The target is an acyl dehydratase from Ectothiorhodospira.

Target sequence: MAPVTTPYYLEDLSPGMCFETEATTMTEADIIRFGREFDPQPHHVDPEAARHTLFGGLVASGWHTIGVMTALAVRSGMPLAEGQIGVGVEGIRFAKPVRPGDRIRLHLKILEARPRESRPGWGVVRVQWTGINQHDEVVVELQPSVLVRARDGEIAR

Starting minibinder: MMTKEEFFEGEVRAGRTMLLLMASQSSGDPIEDFEFELIPQKNPNQALLKALNPETGFLATMFMELVEEDGNLVLLIKIKFEKVDKKNRKKFR

Predicted complex (target, then binder):
């Protein structure tokens, strides 16, 4: 895992900035564990049953892949000073299956970063997240919007 | 054998689980305080999911659409969090 870096504040983020992370492996055991708890579809929890589905084999829940992408963003891609306070997510696309052994990395691009007049000291940052496998294929993409703390004690503008 | 319709129904069920978890986490409200509703859609490849805490007015909304791109099924999802006026909170029951 890449080491945690100094966290970002609103003033550190500008549209067009890009971040990239290391890859992490989506293991079969983790896929089944997540599936059993949060998304217990046959194709996420039972390799035998999965062979008889549209996927022809075990696949990760898209929500699991988003969780992995979140961990990559927090730990190495774009760590935020006060953590994330989500205000919405646009454009989630579960575009391709993620299978046991796939290696997922995250590309982040800042789309908007602006002060939030209704909450002084905070801004809203909208980010394009793109999950990419070992074949350079997009598997999941989404556009989360999060509140980000301004660095100073004054009202952010 | 799993059909496209069965696949989407499964994704809607997963969506319900995730929407309730996200609503609880984002609001700080207990998950059991949220009332879930699946809003009917004319297009069978679309689903609109709502999780409302009627006491606080915290509303989480998820719109899901199954489309085909380049011969592959693609699931598109949009999620929104907002507060609802007291007079409108009961409409989602």
């Amino acid at each position: 895992m890449a080491p945690v870096t100094t966290p970002y504040y609103l003033e550190d983020l500008s549209p067009g900035m890009c971040f990239e992370t290391e890859a992490t492996t989506m293991t079969e055991a983790d896929i089944i564990r997540f599936g059993r708890e949060f998304d217990p579809q046959p194709h996420h929890v039972d390799p035998e049953a999965a062979r008889h589905t549209l996927f022809g084999g075990l696949v990760a829940s898209g929500w699991h892949t988003i969780g992995v992408m979140t961990a990559l963003a927090v730990r190495s891609g774009m760590p935020l000073a006060e953590g994330q306070i989500g205000v919405g997510v646009e454009g989630i696309r579960f575009a391709k299956p993620v299978r046991p052994g796939d290696r997922i990395r995250l590309h982040l691009k800042i789309l908007e970063a602006r002060p939030r007049e209704s909450r002084p000291g905070w801004g809203v940052v909208r980010v394009q997240w793109t999950g990419i496998n070992q074949h350079d294929e997009v598997v999941v993409e989404l556009q989360p919007s999060v509140l980000v703390r301004a660095r100073d004690g004054e009202i952010a503008r | 054998m799993m059909t496209k319709e069965e696949f989407f129904e499964g994704e809607v069920r997963a969506g319900r689980t995730m929407l309730l978890l996200m609503a609880s986490q984002s609001s700080g409200d207990p998950i059991e305080d949220f009332e879930f509703e699946l809003i009917p859609q004319k297009n069978p490849n679309q689903a609109l999911l709502k999780a409302l805490n009627p006491e606080t007015g915290f509303l989480a909304t998820m719109f899901m659409e199954l489309v085909e791109e380049d011969g592959n099924l693609v699931l598109l999802i949009k999620i929104k969090f907002e507060k609802v006026d007291k007079k409108n909170r009961k409409k989602f029951r």

All structures and affinity outcomes here are computed, and none has been tested experimentally.

The starting binder is the first parent. Its loop residue Met1 grazes target His52, and Phe7, in helix 1, packs against target Leu54 and Phe55. What does p.Met1Leu/p.Phe7His do?

Prediction: Affinity is expected to stay about the same. Leu1 still grazes His52, and His7 keeps only Phe55, suggesting that another flat ring can serve here.

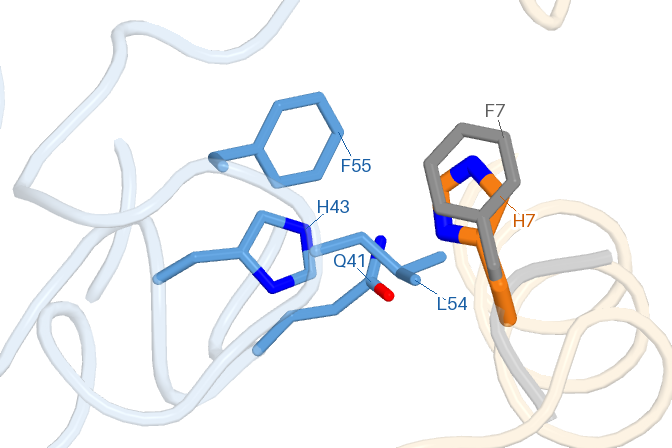
p.Phe7His near target Leu54 and Phe55, with the old side chain gray, the new one orange and target residues blue. Throughout, dashed lines are the polar contacts of just the one model drawn; the text goes by what most predictions agree on, which may be fewer bonds.

Binder Met18, also in helix 1, rests on target Trp63. What if it changes along with Phe7, in p.Phe7Ile/p.Met18Tyr?

Prediction: This is expected to reduce affinity sharply. Tyr18 still meets Trp63, but Ile7 loses Phe55 and binder Met2 loses target Leu54. The missing ring at 7 or the bulk at 18 could be responsible.

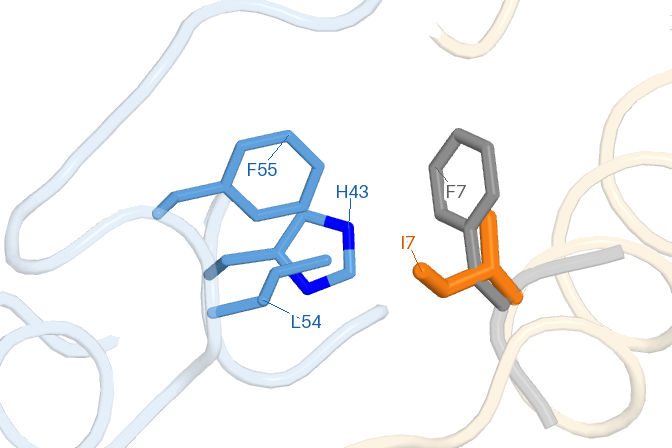
p.Phe7Ile beside target His43, Leu54 and Phe55.

Binder Glu11, in helix 1, lies near the like-charged target Asp39, while Val74, in strand 4, packs against target Arg93 and Ala95. How does p.Glu11Leu/p.Val74Phe fare?

Prediction: A large reduction in affinity is expected. The binder cannot be placed reliably on the target, so no contacts are available to explain it.

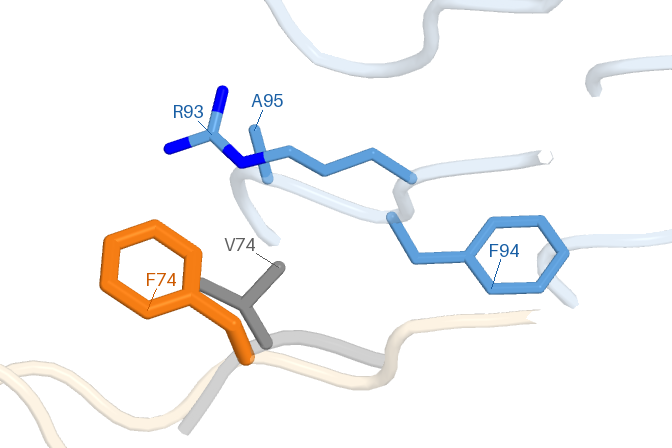
p.Val74Phe with target Arg93, Phe94 and Ala95.

Binder Ala14, in helix 1, sits against target Asp39, and Leu76, in strand 4, against target Arg93. What follows from p.Ala14Phe/p.Leu76Gln?

Prediction: The pair is expected to reduce affinity greatly. Gln76 stays on Arg93, and Phe14 adds target Phe38 and Trp63. However, binder Met2 leaves target His43 and Glu11 moves away from Asp39, so the large ring may displace the helix.

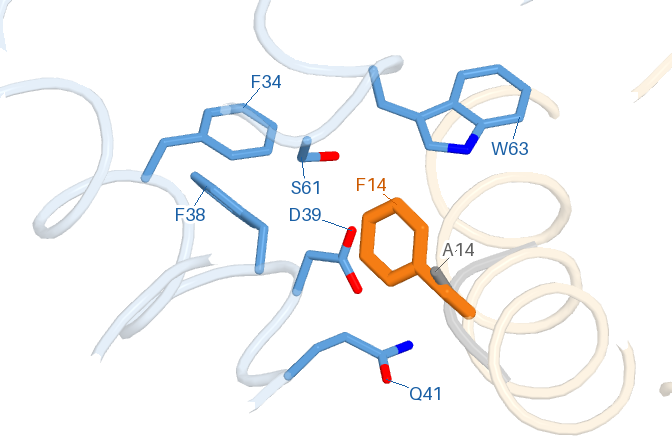
p.Ala14Phe among target Phe38, Asp39 and Trp63.

Binder Pro40, in a loop, has no lasting target contact. What happens when it changes together with Leu76, the neighbor of target Arg93, in p.Pro40Phe/p.Leu76Glu?

Prediction: Little difference in affinity is expected. Phe40 stays clear of the target, and Glu76 adds a salt bridge to Arg93. That may bring little because binder Glu69 already pairs with this arginine.

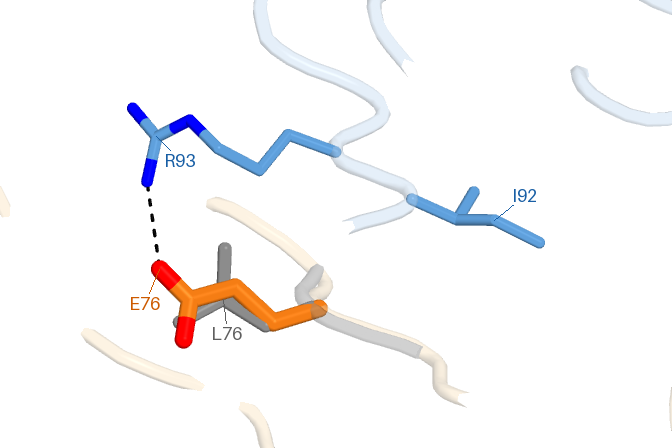
p.Leu76Glu next to target Ile92 and Arg93.

Binder Glu11 lies close to target Asp39, while Arg13, on the same helix, has no regular partner. What about p.Glu11Lys/p.Arg13Tyr?

Prediction: Expected affinity falls steeply. Lys11 only brushes target Asp39, His43 and His44, Tyr13 finds no partner, and binder Phe7 loses target Leu54. The charge reversal yields no salt bridge, and the glutamate may be more useful than it looks.

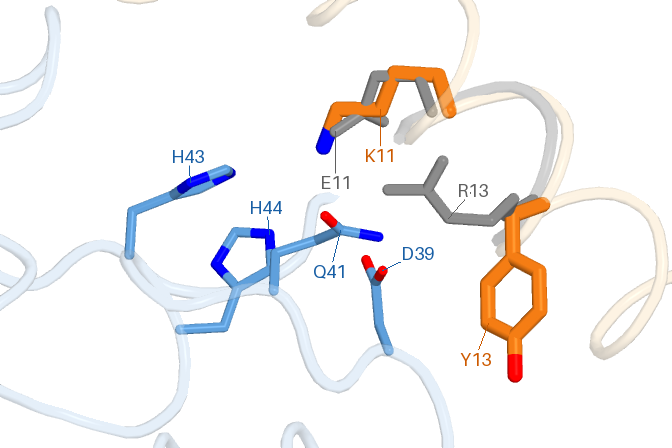
p.Glu11Lys/p.Arg13Tyr with target Asp39, Gln41, His43 and His44.

Binder Met22, in helix 1, skims target Trp63, and Glu69, in strand 3, forms a salt bridge with target Arg93. What comes of p.Met22Leu/p.Glu69Met?

Prediction: These changes are expected to reduce affinity. Leu22 loses touch with the target, Met69 hardly reaches Arg93, and binder Met2 leaves target His43. Losing the charge pair is a plausible cause.

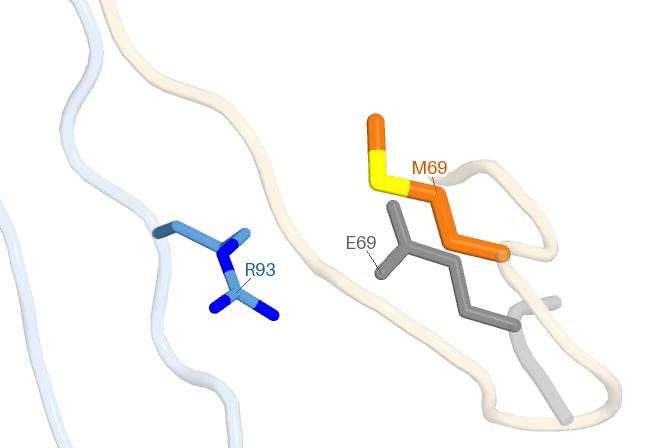
p.Glu69Met beside target Arg93.

Binder Val74 and Leu76 both pack against target Arg93, with Val74 also meeting Ala95. How does p.Val74Tyr/p.Leu76Gly compare?

Prediction: Reduced affinity is expected. Tyr74 keeps only Arg93, Gly76 merely grazes target Ile92, and binder Glu69 loses its salt bridge. Glycine may leave the arginine unsupported and loosen the strand, though the tyrosine could contribute.

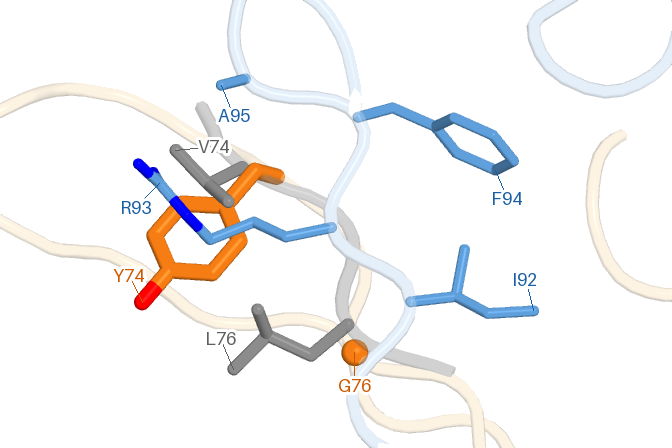
p.Val74Tyr/p.Leu76Gly along target Ile92, Arg93, Phe94 and Ala95.

Binder Met18 covers target Trp63, and Glu69 pairs with target Arg93. What is the effect of p.Met18Gly/p.Glu69Gln?

Prediction: The design is expected to reduce affinity substantially. Both contacts dwindle, and helix 1 appears to shift: binder Ala14 leaves target Asp39 to hydrogen-bond with Trp63, while Thr17 engages target Phe38. These gains apparently cannot replace the lost packing and charge.

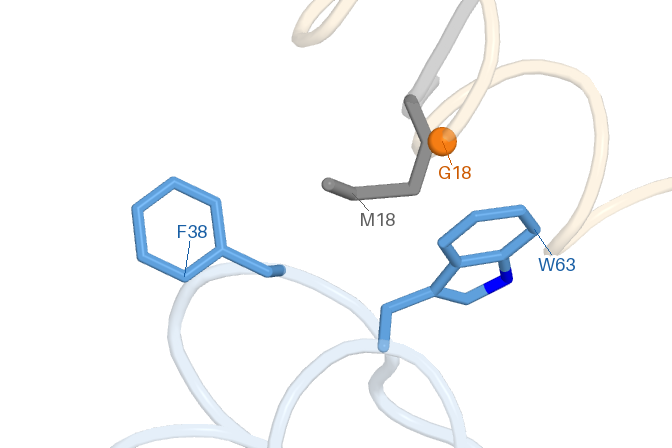
p.Met18Gly near target Phe38 and Trp63.

Binder Arg13 makes no persistent contact, whereas Lys78, in strand 4, lies against target Glu90. Where does p.Arg13Phe/p.Lys78Thr lead?

Prediction: Affinity is expected to decline. Phe13 lightly touches target Pro40 and Gln41, and Thr78 does the same to target Val89 and Gly91. Neither seems to gain a firm partner to offset the Glu90 contact.

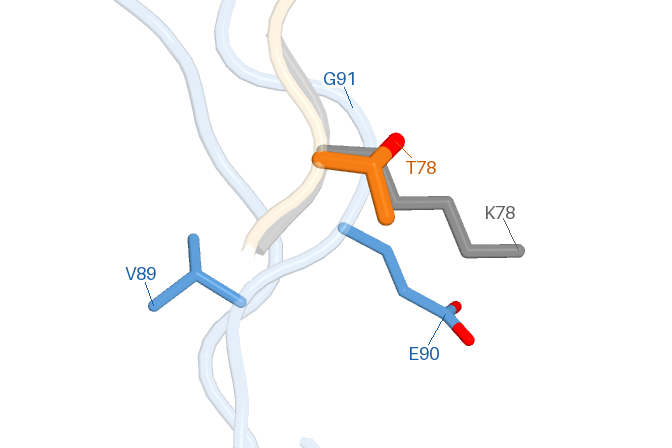
p.Lys78Thr opposite target Val89, Glu90 and Gly91.

With binder Met22 just reaching target Trp63 and Glu69 paired with target Arg93, what does p.Met22Tyr/p.Glu69Asp bring?

Prediction: Affinity is expected to be essentially unchanged. Tyr22 packs against Trp63 without evident benefit, and Asp69 preserves the salt bridge, suggesting that charge matters more than length at 69.

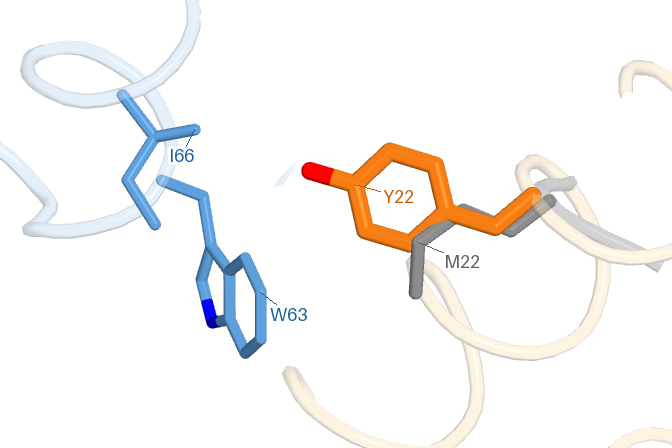
p.Met22Tyr with target Trp63 and Ile66.

Binder Phe7 contacts target Leu54 and Phe55. Leu75, in strand 4, packs against target Phe94 and shares a backbone hydrogen bond with it. What results from p.Phe7Tyr/p.Leu75Pro?

Prediction: This design is expected to enhance affinity, and it becomes the parent. Tyr7 stays on Phe55, and Pro75 retains both interactions with Phe94. The contacts do not explain the gain, though proline might stiffen the strand in a suitable shape.

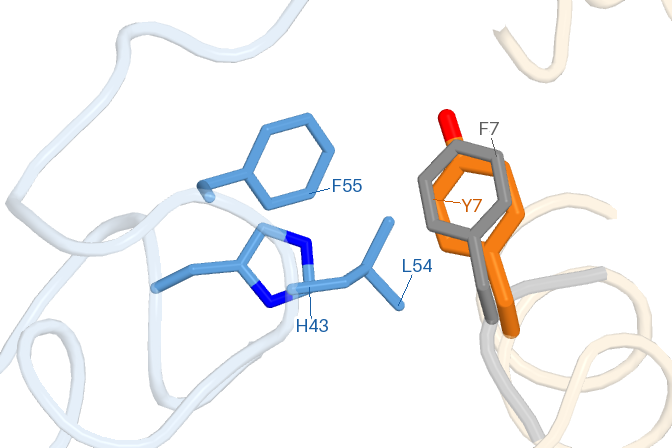
p.Phe7Tyr beside target His43, Leu54 and Phe55.

In this parent, binder Thr17 of helix 1 packs against target Phe38, and Leu76 against target Arg93. How does p.Thr17Ile/p.Leu76Met perform?

Prediction: It is expected to reduce affinity. Met76 remains on Arg93, but Ile17 makes only slight contact with Phe38, so the cost may lie in the helix.

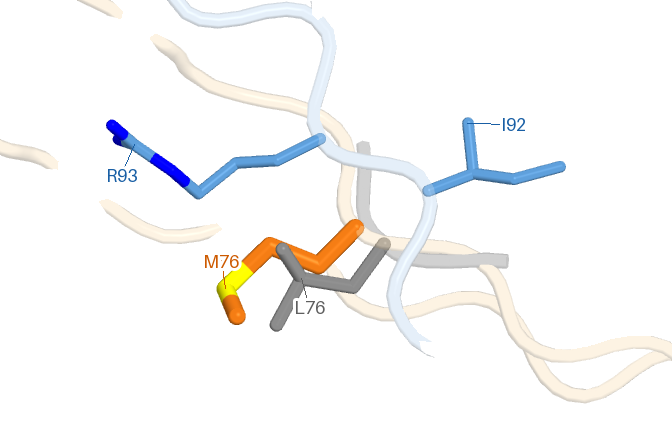
p.Leu76Met near target Ile92 and Arg93.

Binder Tyr7 rests on target Phe55, and Glu11, still near target Asp39, now hydrogen-bonds to target Gln41. What happens with p.Tyr7Phe/p.Glu11Asp?

Prediction: A marked reduction in affinity is expected. Phe7 keeps Phe55, but Asp11 loses the hydrogen bond, probably because it is too short. Removing the tyrosine hydroxyl may also matter.

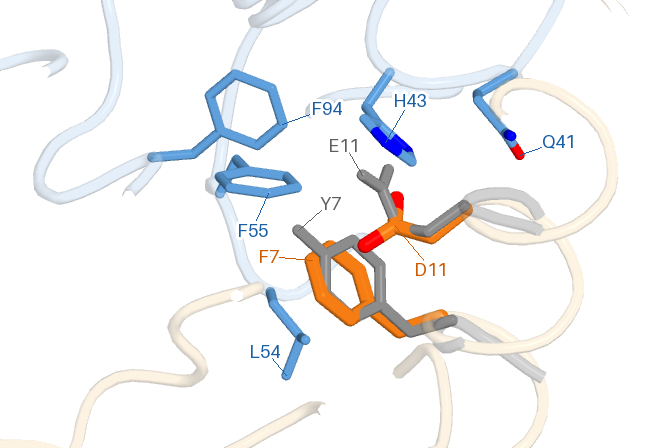
p.Tyr7Phe/p.Glu11Asp with target Gln41, His43, Leu54 and Phe55.

Binder Leu76 packs against target Arg93, while Lys78 now only skims target Val89, Glu90 and Gly91. What does p.Leu76Gln/p.Lys78Asn do?

Prediction: Enhanced affinity is expected, and both changes pass into the new parent. Gln76 keeps Arg93, and Asn78 hydrogen-bonds to the Gly91 backbone, which a short amide is well suited to do. Gln76 also appears in the earlier Phe14 design, pointing toward Phe14 as the problem there.

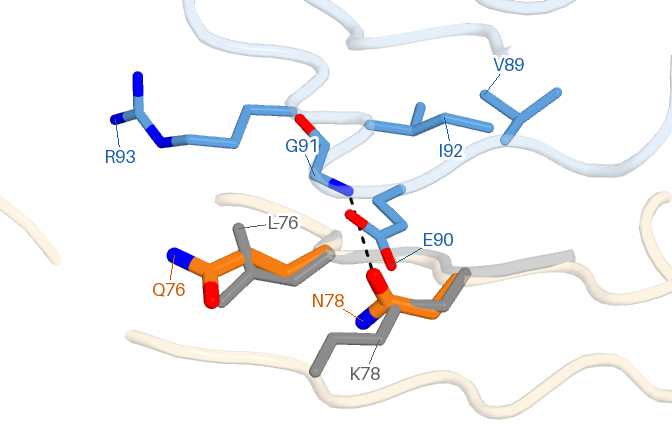
p.Leu76Gln/p.Lys78Asn along target Val89, Glu90, Gly91, Ile92 and Arg93.

In strand 4, binder Ile77 packs against target Trp63, Ile92 and Phe94 and hydrogen-bonds to Ile92 through the backbone. Binder Lys83 has no stable contact. What about p.Ile77Ala/p.Lys83Arg?

Prediction: The pair is expected to enhance affinity, making this the parent. Ala77 keeps only its interactions with Ile92, Arg83 stays unengaged, and binder Ser26 loses a hydrogen bond to target Gly86. No added contact explains the gain; a smaller side chain may let the strands settle together.

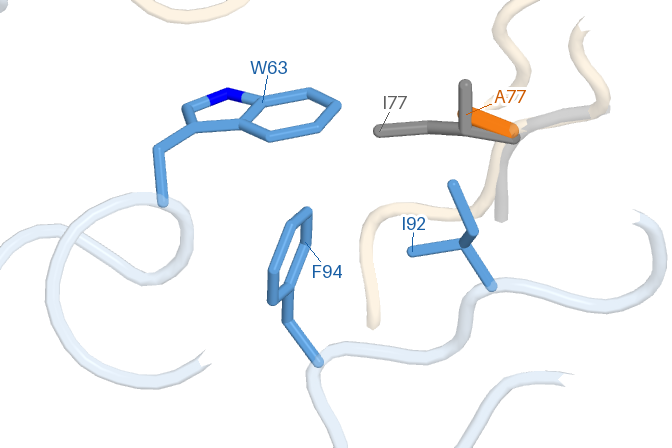
p.Ile77Ala facing target Trp63, Ile92 and Phe94.

Binder Ala14 touches target Asp39, and Ala77 packs and pairs with target Ile92. How does p.Ala14Ser/p.Ala77Arg fare?

Prediction: Expected affinity drops heavily. Ser14 hydrogen-bonds to Asp39 and Arg77 reaches target Trp63 and Phe94, but binder Phe81 loses its backbone bond to target Val87. A large charged group in this hydrophobic patch probably disturbs strand pairing.

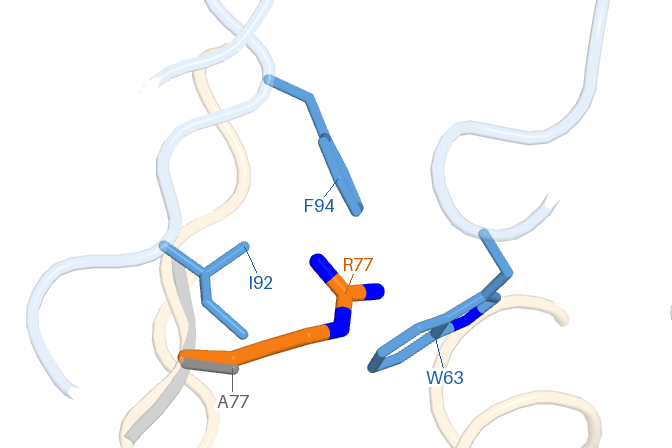
p.Ala77Arg among target Trp63, Ile92 and Phe94.

Binder Glu69 holds its salt bridge to target Arg93, and Ala77 sits on target Ile92. What follows from p.Glu69Arg/p.Ala77Leu?

Prediction: This is expected to reduce affinity severely. Leu77 and binder Met22 gain packing on target Trp63, and binder Ser26 regains its bond to target Gly86, but Arg69 faces Arg93 with the same charge. Repulsion is a likely cause, perhaps alongside crowding at 77.

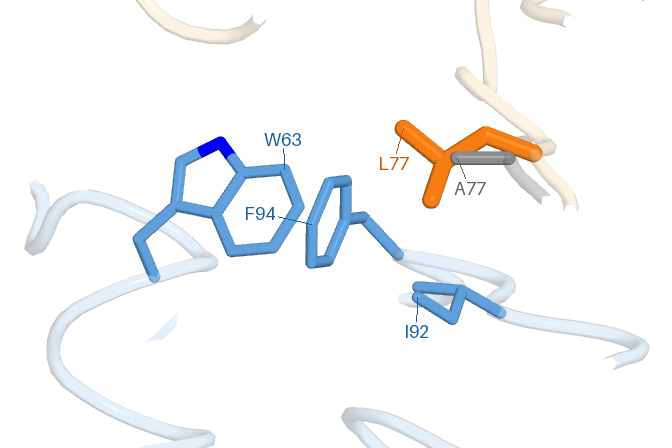
p.Ala77Leu with target Trp63, Ile92 and Phe94.

The best design carries p.Phe7Tyr/p.Leu75Pro/p.Leu76Gln/p.Ile77Ala/p.Lys78Asn/p.Lys83Arg. It has a confidently modelled interface and is expected to enhance affinity greatly over the starting binder.

Its sequence is: MMTKEEYFEGEVRAGRTMLLLMASQSSGDPIEDFEFELIPQKNPNQALLKALNPETGFLATMFMELVEEDGNLVPQANIKFERVDKKNRKKFR

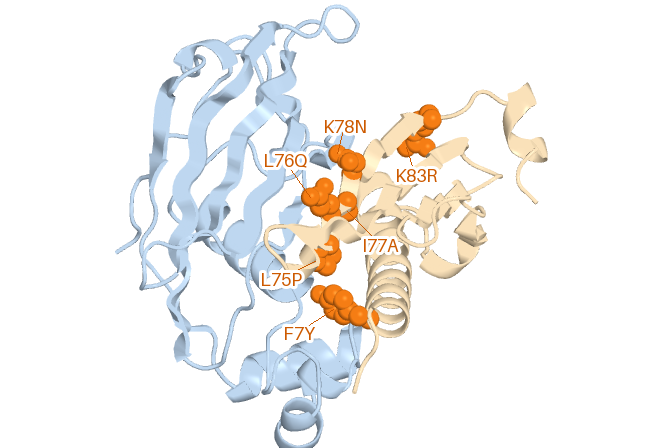
The whole final complex, with the target pale blue, the binder pale orange and side chains that differ from the start as orange spheres.

What does this target want from a binder? Because every design combines changes, preferences at single positions remain inferences. The predictions favor a strand that pairs with the target's backbone: binder Pro75 with Phe94, Ala77 with Ile92, Ile79 with Val89 and Phe81 with Val87. Along it they favor a small side chain at 77 and a short amide at 78 for target Gly91. Target Arg93 is best met by an acid at binder 69, with Val74 and Gln76 packed alongside.

On helix 1, the predictions favor a ring at 7 against target Phe55, glutamate at 11 to reach target Gln41, and alanine at 14 beside target Asp39. Binder Thr17 and Leu21 cover target Phe38, while Met18, joined by Met62 and Ile79 from the strands, covers target Trp63. Ahead of the helix, binder Met2 packs against target His43, Thr53 and Leu54.

The predictions argue against replacing binder Glu11 or Met18, removing the negative charge at 69, putting glycine at 76, or adding bulk at 14, 74 or 77. Extra contacts count for little when they come with a displaced helix or lost strand pairing.